The target was the C-terminal helix-turn-helix domain-containing protein of the PucR type from Peribacillus, possibly just one domain of it. Its site was a mostly helical surface where aromatic and aliphatic side chains lay beside acidic ones. All structures and changes in binding described here were predicted, and none was measured.

Target sequence: MAINYRAFSTSAFYEDLGIFRLIQLIQHDQGTAHFIEDYLSPLISYDKEYGTELLLTLAKYFELDRSKKLTAHKLHVVRQTLYHRLEKIKKILDFDFDMPENRLNVEIALKAYQLKQQVGVPAK

The starting design, a helical minibinder of 91 residues: SQAENMRLFLFLLYLVAQGREEEARALLKEEGFSDEDVDLIMKAVLYYAGQGTLEDIREAYDNASPEAREKFIKFMGRIRAKGLMKRIEAQ

Computed backbone of the complex, before any changes:
């Protein structure tokens, strides 16, 4: 019966399933790379080319529950500077990360990217 | 909604990673997907789980009815579907 999956996945998805999902994505590195590529590669490339930290800005924005006030404070910028960065990010990505249809997928891609940065350096 | 579709996709991915492919298929049928829809969606799930190939998806997609193709794109979401099709065309 599918009822258990709905109750379980809905109630735990944003907390427990997030952790479970990231573990699964790491184990299947191909899928992780595709999520990152689909959603974040334009931004990653832009930051590398121009020496910006727009990806960090987006990651912090989502970490702080999309609060512009808290994000500007955490990044030590005025709110107007953050606003301009967020608008530039939307233009580079060519989609609106604040729209409900994109929100979860962007969060997944950001988490996958962050974990890949931590795991991709072997301790040899 | 796309959020619901993504949650379902990730749970299917979890089931497949645990070797529970038949449960994943049953879940999709419970959600109202036809056998044709289930076959195509599951090939994508298996691919993301590292247990399938882009060729499997390409073959299923190319043989699918227009209605099944449209449902697949709606289920995956426009951004992921575009990325997936781009990768298929490149290989």
């Amino acid at each position: 019966m599918a009822i258990n999956y709905r109750a379980f996945s809905t109630s735990a998805f944003y907390e427990d399933l997030g952790i479970f999902r990231l573990i699964q994505l790491i184990q299947h590195d191909q899928g992780t790379a595709h999520f990152i590529e689909d959603y974040l590669s334009p931004l990653i490339s832009y930051d590398k080319e121009y020496g910006t930290e727009l990806l960090l800005t987006l990651a912090k924005y989502f970490e702080l529950d999309r609060s512009k006030k808290l994000t500007a404070h955490k990044l030590h910028v005025v709110r107007q500077t953050l606003y301009h960065r967020l608008e530039k990010i939307k233009k580079i990505l060519d989609f609106d990360f604040d729209m409900p249809e994109n929100r979860l997928n962007v969060e997944i891609a950001l988490k996958a990217y962050q974990l890949k940065q931590q795991v991709g350096v072997p301790a040899k | 909604s796309q959020a619901e579709n993504m949650r379902l996709f990730l749970f299917l991915l979890y089931l497949v990673a645990q070797g529970r492919e038949e449960e994943a298929r049953a879940l999709l049928k419970e959600e109202g997907f036809s056998d044709e829809d289930v076959d195509l969606i599951m090939k994508a799930v298996l691919y993301y789980a590292g247990q399938g190939t882009l060729e499997d998806i390409r073959e299923a997609y190319d043989n699918a009815s227009p209605e099944a193709r449209e449902k697949f794109i709606k289920f995956m979401g426009r951004i992921r579907a575009k990325g997936l099709m781009k990768r298929i065309e490149a290989q």

Each mutant was compared with the parent sequence, the best design up to that point, and its edits were dropped unless stated otherwise.

The first mutant changed the binder's A to K at position 49 and R to L at position 87. A49 had no steady target contact, while R87 touched target H34 and formed salt bridges with E37 and D38. Computed binding went down. No reliable pose emerged; losing the charge pairing was a plausible cause, though the edits were not separated.

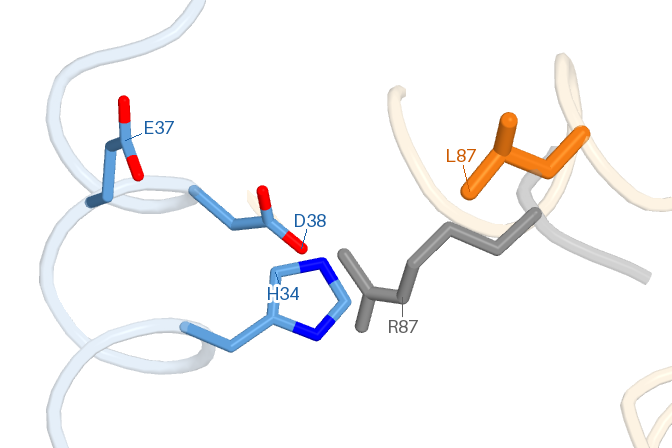
R to L at position 87, with the old side chain in gray, the new in orange, and target H34, E37 and D38 in blue. The close-ups each come from a single predicted structure, whose polar contacts are dashed; only those that persist from model to model count as bonds in the text.

Next came I to E at position 79, where isoleucine rested against target Y39 and F95. This was predicted to weaken binding greatly. The complex could not be modelled with confidence, but a charge probably suited this aromatic patch poorly.

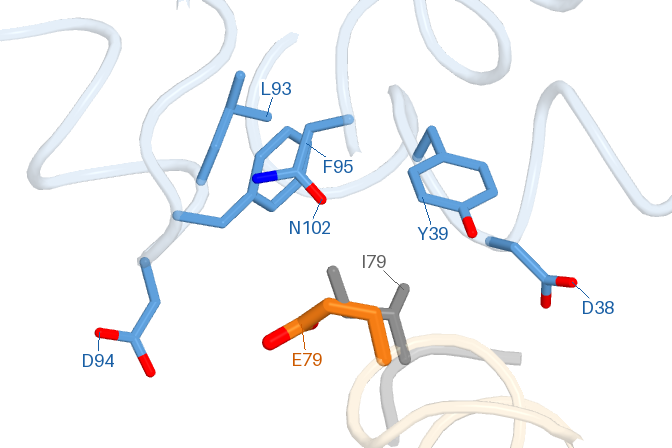
I to E at position 79, near target Y39, D94 and F95.

A to E at position 3 was paired with M to I at position 6. A3 grazed target L104, and M6 lay against target F35, L104, N105 and I108. Computed binding went up, and the mutant became the parent sequence. E3 now packed against L104, I6 kept the methionine's partners except F35, and binder K82 gained a salt bridge to target D94. Either edit might have improved the fit around L104.

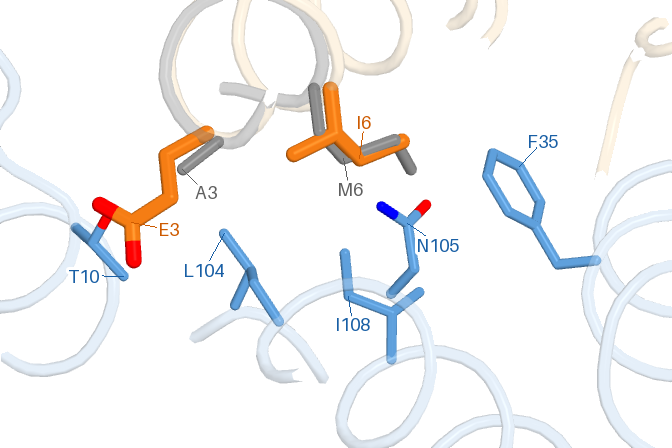
M to I at position 6 and A to E at position 3, with target F35, L104, N105 and I108.

I to M at position 6 reverted the isoleucine that touched target L104, N105 and I108. The edit was predicted to weaken binding. Methionine reached target F35 again, but the pose shifted and binder F9 and L10 lost that residue. With E3 retained, this isolated a benefit of isoleucine, whose shorter, branched shape perhaps left its neighbours room.

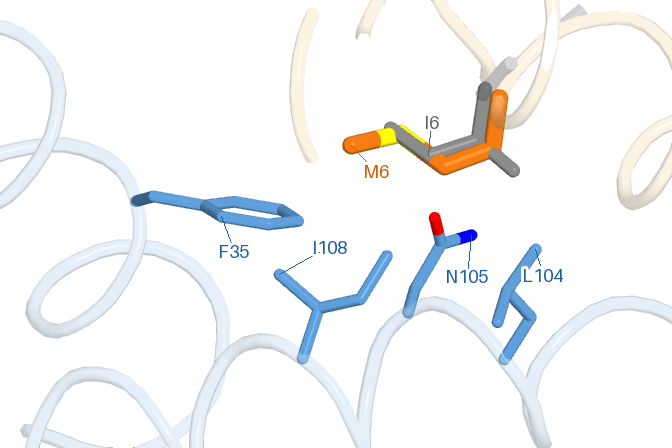
I to M at position 6, with target F35, L104, N105 and I108.

Another mutant combined A to S at position 68 with G to A at position 83, neither in steady contact with the target. Computed binding rose, and both edits were carried forward. S68 made no steady contact either, while A83 met target D38. The added methyl, which also favors a helix, seemed the likelier cause, but it was not tested alone.

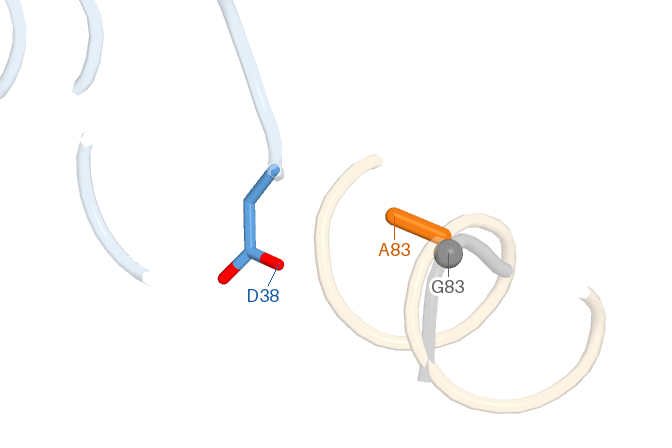
G to A at position 83, beside target D38.

Y to F at position 48 altered a residue that lay against target H34, F35 and D38 and hydrogen-bonded to D38. Computed binding fell sharply. Phenylalanine kept H34 and made a backbone hydrogen bond to target G31, but lost F35 and D38. Binder R80 also lost its salt bridge to D38, and binder L10 and L13 left F35. The hydroxyl apparently held a wider network in place.

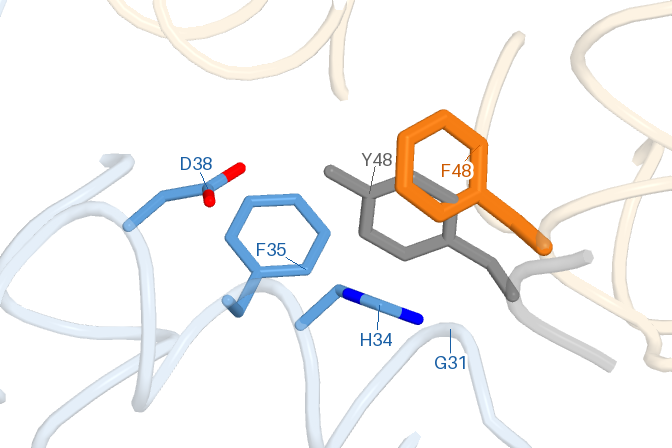
Y to F at position 48, with target G31, H34, F35 and D38.

E to I at position 3 came with R to Y at position 87. E3 had touched target L104, and R87 had paired with target E37 and D38. Together they were predicted to weaken binding severely, and no dependable pose was found. As in the first mutant, removing a positive charge beside acids was a likely but unisolated cause.

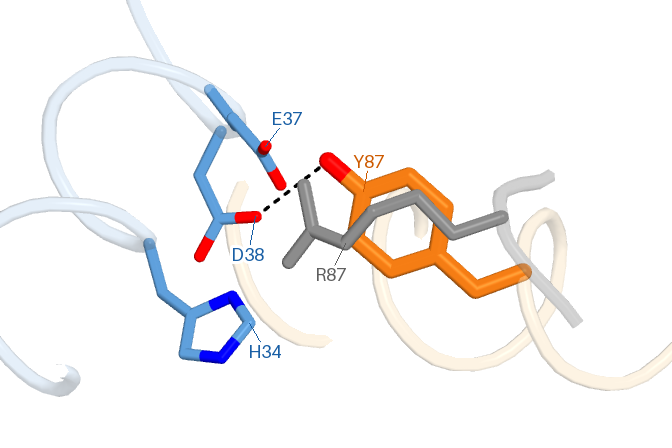
R to Y at position 87, with target H34, E37 and D38.

In the binder's first helix, F to Q at position 9 accompanied L to Y at position 10. Both old residues contacted target F35, and L10 also met target L22. Computed binding declined. Q9 had no steady contact, Y10 added target I108, and the pose moved, parting binder E3 from target L104. Lost hydrophobic cover or the tyrosine's bulk could have been responsible.

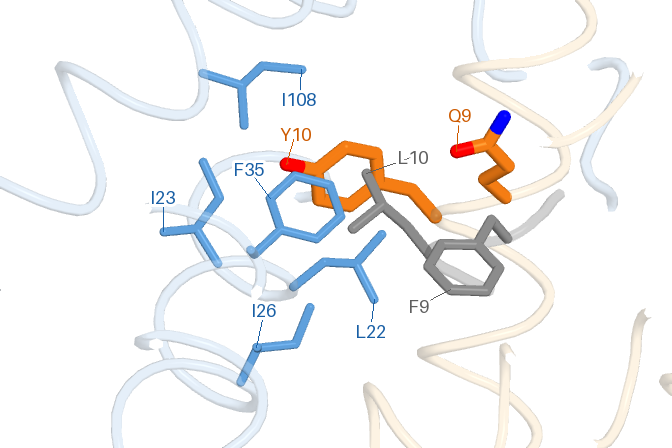
L to Y at position 10 and F to Q at position 9, with target L22, F35 and I108.

The next mutant carried E to A at position 3 and R to M at position 80. E3 touched target L104; R80 lay along target F35, D38 and Y39, with a salt bridge to D38 and a hydrogen bond to N105. Computed binding dropped steeply. A3 only brushed L104, and M80 kept F35 and Y39 without the polar bonds, while binder F9, L10 and L13 lost F35. Methionine probably replaced the arginine's stalk but not its charged tip, although the other edit may have contributed.

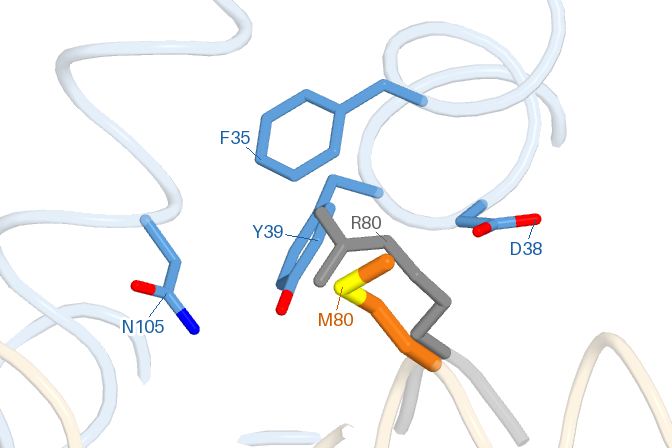
R to M at position 80, with target F35, D38, Y39 and N105.

L to Y at position 8 replaced a leucine that sat against target Y5. It was predicted to weaken binding. Tyrosine kept Y5 and added target F8, and other contacts formed nearby, but binder L10 lost target L22. Gains at the edge perhaps did not repay that more central loss.

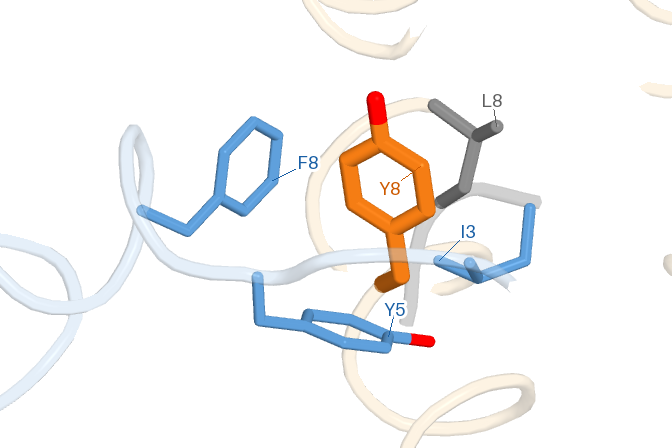
L to Y at position 8, with target I3, Y5 and F8.

I to P at position 79 changed the residue resting on target Y39 and F95. Computed binding went up greatly, making this the parent sequence. Proline kept both partners, and in a shifted pose binder R7 gained a hydrogen bond to the backbone of target E15 and packing against target L22 and L104. Proline often disrupts helices, but here its compact, nonpolar ring may have let the binder settle more favorably.

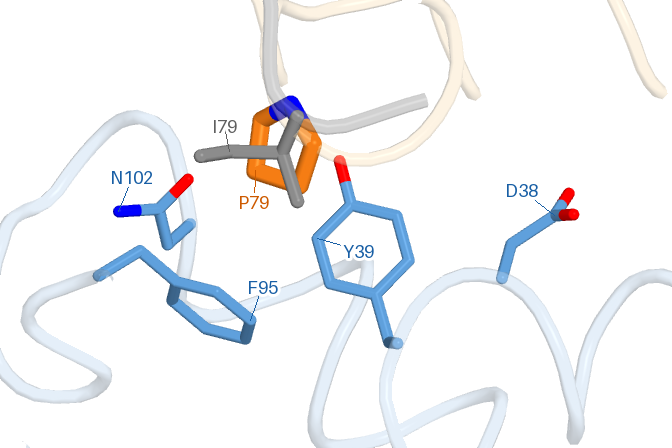
I to P at position 79, with target Y39 and F95.

Y to F at position 48 was then combined with P to A at position 79. Y48 contacted target H34 and F35 and hydrogen-bonded to D38, while P79 touched target Y39 and F95. A large fall in computed binding followed, leaving no trustworthy pose. The missing hydroxyl had already been costly alone, so the alanine's share was unclear.

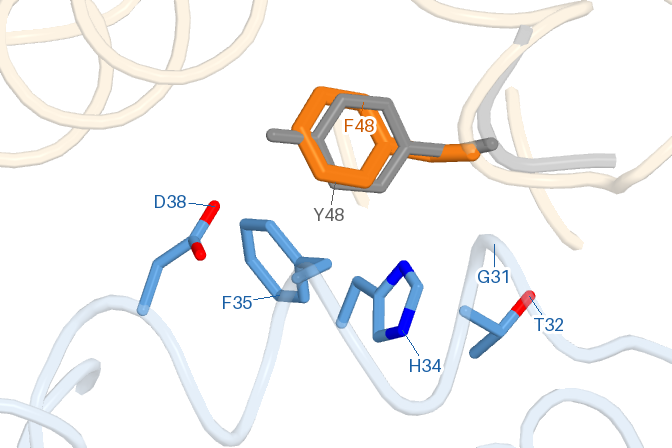
Y to F at position 48, near target H34, F35 and D38.

F to L at position 11 went with Y to F at position 14. Binder F11 touched target Y5, F13 and Y14, and the binder's own Y14 touched target L25 and Q27. Computed binding went down. L11 barely reached Y5, F14 kept only L25, and binder R7 lost hydrogen bonds to the backbone of target E15 and L17. Trimming either side chain might have loosened this region.

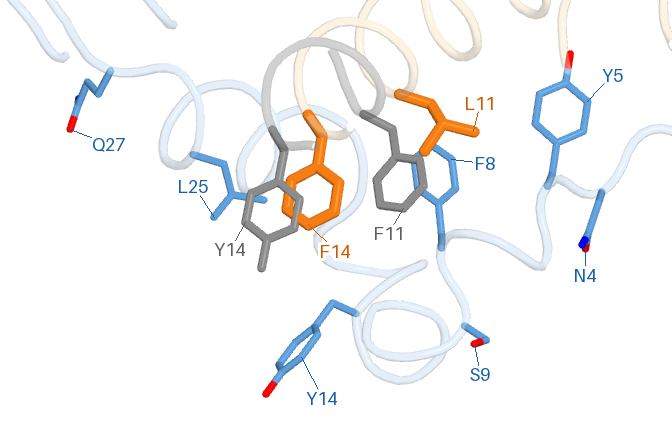
F to L at position 11 and Y to F at position 14, with target Y5, Y14, L25 and Q27.

Another pair was I to Q at position 6 and L to I at position 13. I6 contacted target F35, L104 and N105, and L13 also met F35. These edits were predicted to weaken binding greatly. Q6 hydrogen-bonded to N105 but lost F35 and L104, and in the shifted pose binder R7 lost bonds to the target backbone. A polar bond seemed poor compensation for hydrophobic packing, though this mutant alone could not assign the cause.

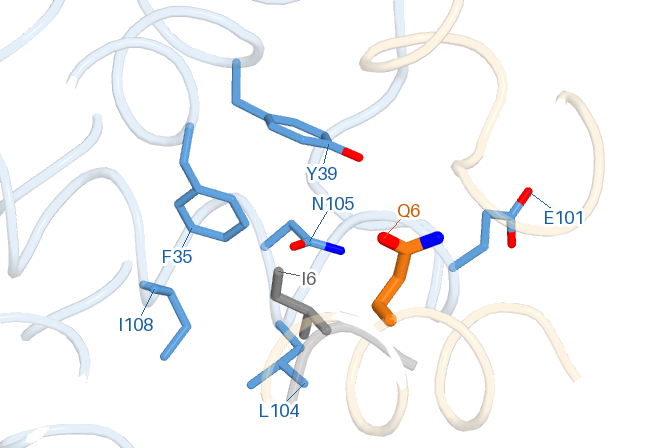
I to Q at position 6, with target F35, L104 and N105.

L to I at position 13 was not part of the following mutant, which had P to A at position 79 and R to K at position 80. P79 touched target Y39 and F95, and R80 engaged target F35, D38, Y39 and N105. Computed binding fell a long way, and the pose was uncertain. Lysine kept the charge without arginine's broad hydrogen-bonding group, but losing proline could also have mattered.

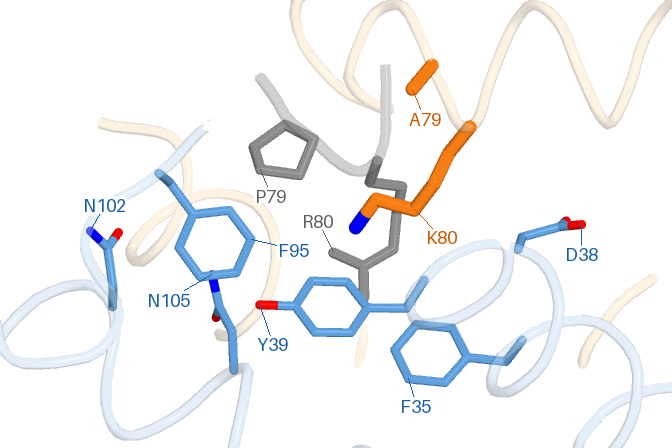
R to K at position 80 and P to A at position 79, with target D38, Y39, F95 and N105.

On its own, L to I at position 13 reshaped a side chain lying against target F35. Computed binding was essentially unchanged, and the parent sequence stayed. Isoleucine kept F35 and added target I26, while binder A17 lost target Q27. This tolerance pointed to glutamine at position 6 as the main liability in the earlier pair.

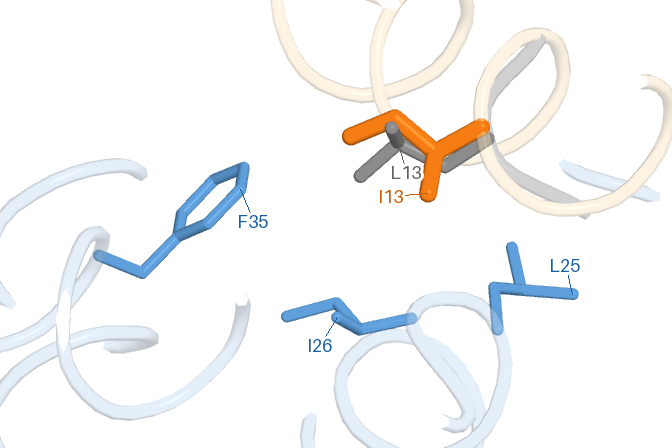
L to I at position 13, with target L25, I26 and F35.

E to R at position 23 reversed the charge of a residue touching target Y5. The edit was predicted to weaken binding. Arginine still met Y5, but binder R7 lost its hydrogen bonds to the backbone of target E15 and L17. The local contacts did not explain why.

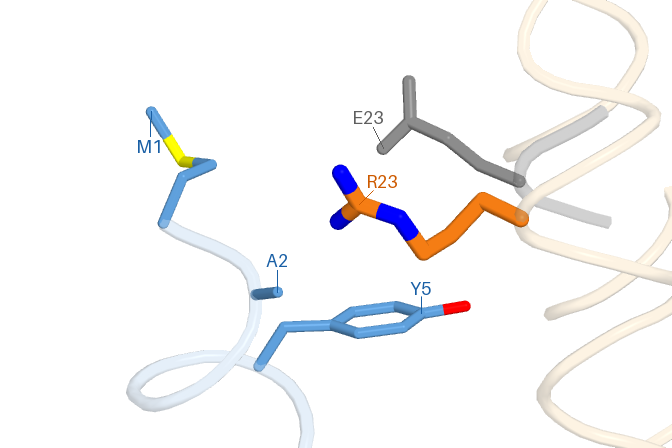
E to R at position 23, with target M1, A2 and Y5.

The best design carried A to E at position 3, M to I at position 6, A to S at position 68, I to P at position 79 and G to A at position 83. Its interface was modelled confidently, and its computed binding was far above that of the start.

Final sequence: SQEENIRLFLFLLYLVAQGREEEARALLKEEGFSDEDVDLIMKAVLYYAGQGTLEDIREAYDNASPESREKFIKFMGRPRAKALMKRIEAQ

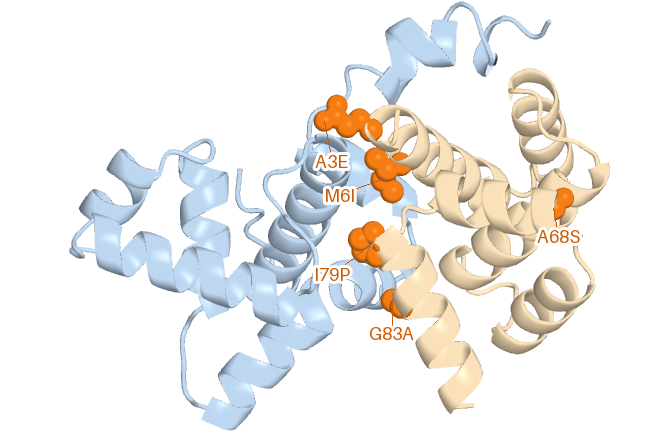
The final complex, with the target in pale blue, the binder in pale orange, and side chains that differ from the start as orange spheres.

Overall, the predictions favored a first helix with a hydrophobic face toward target L22, F35 and L104: isoleucine at position 6, leucine or isoleucine at 13 and, judging from paired edits, F9, L10, F11 and Y14. Binder R7 was never edited, but its bonds to the target backbone tended to accompany better computed binding. Elsewhere the models favored tyrosine at 48 to hydrogen-bond with target D38, and proline at 79 against target Y39 and F95. Paired edits also suggested alanine at 83 and arginines at 80 and 87, facing the acidic patch of target E37 and D38. The predictions disfavored glutamate at 79, phenylalanine at 48, tyrosine at 8, arginine at 23, and methionine or, probably, glutamine at 6.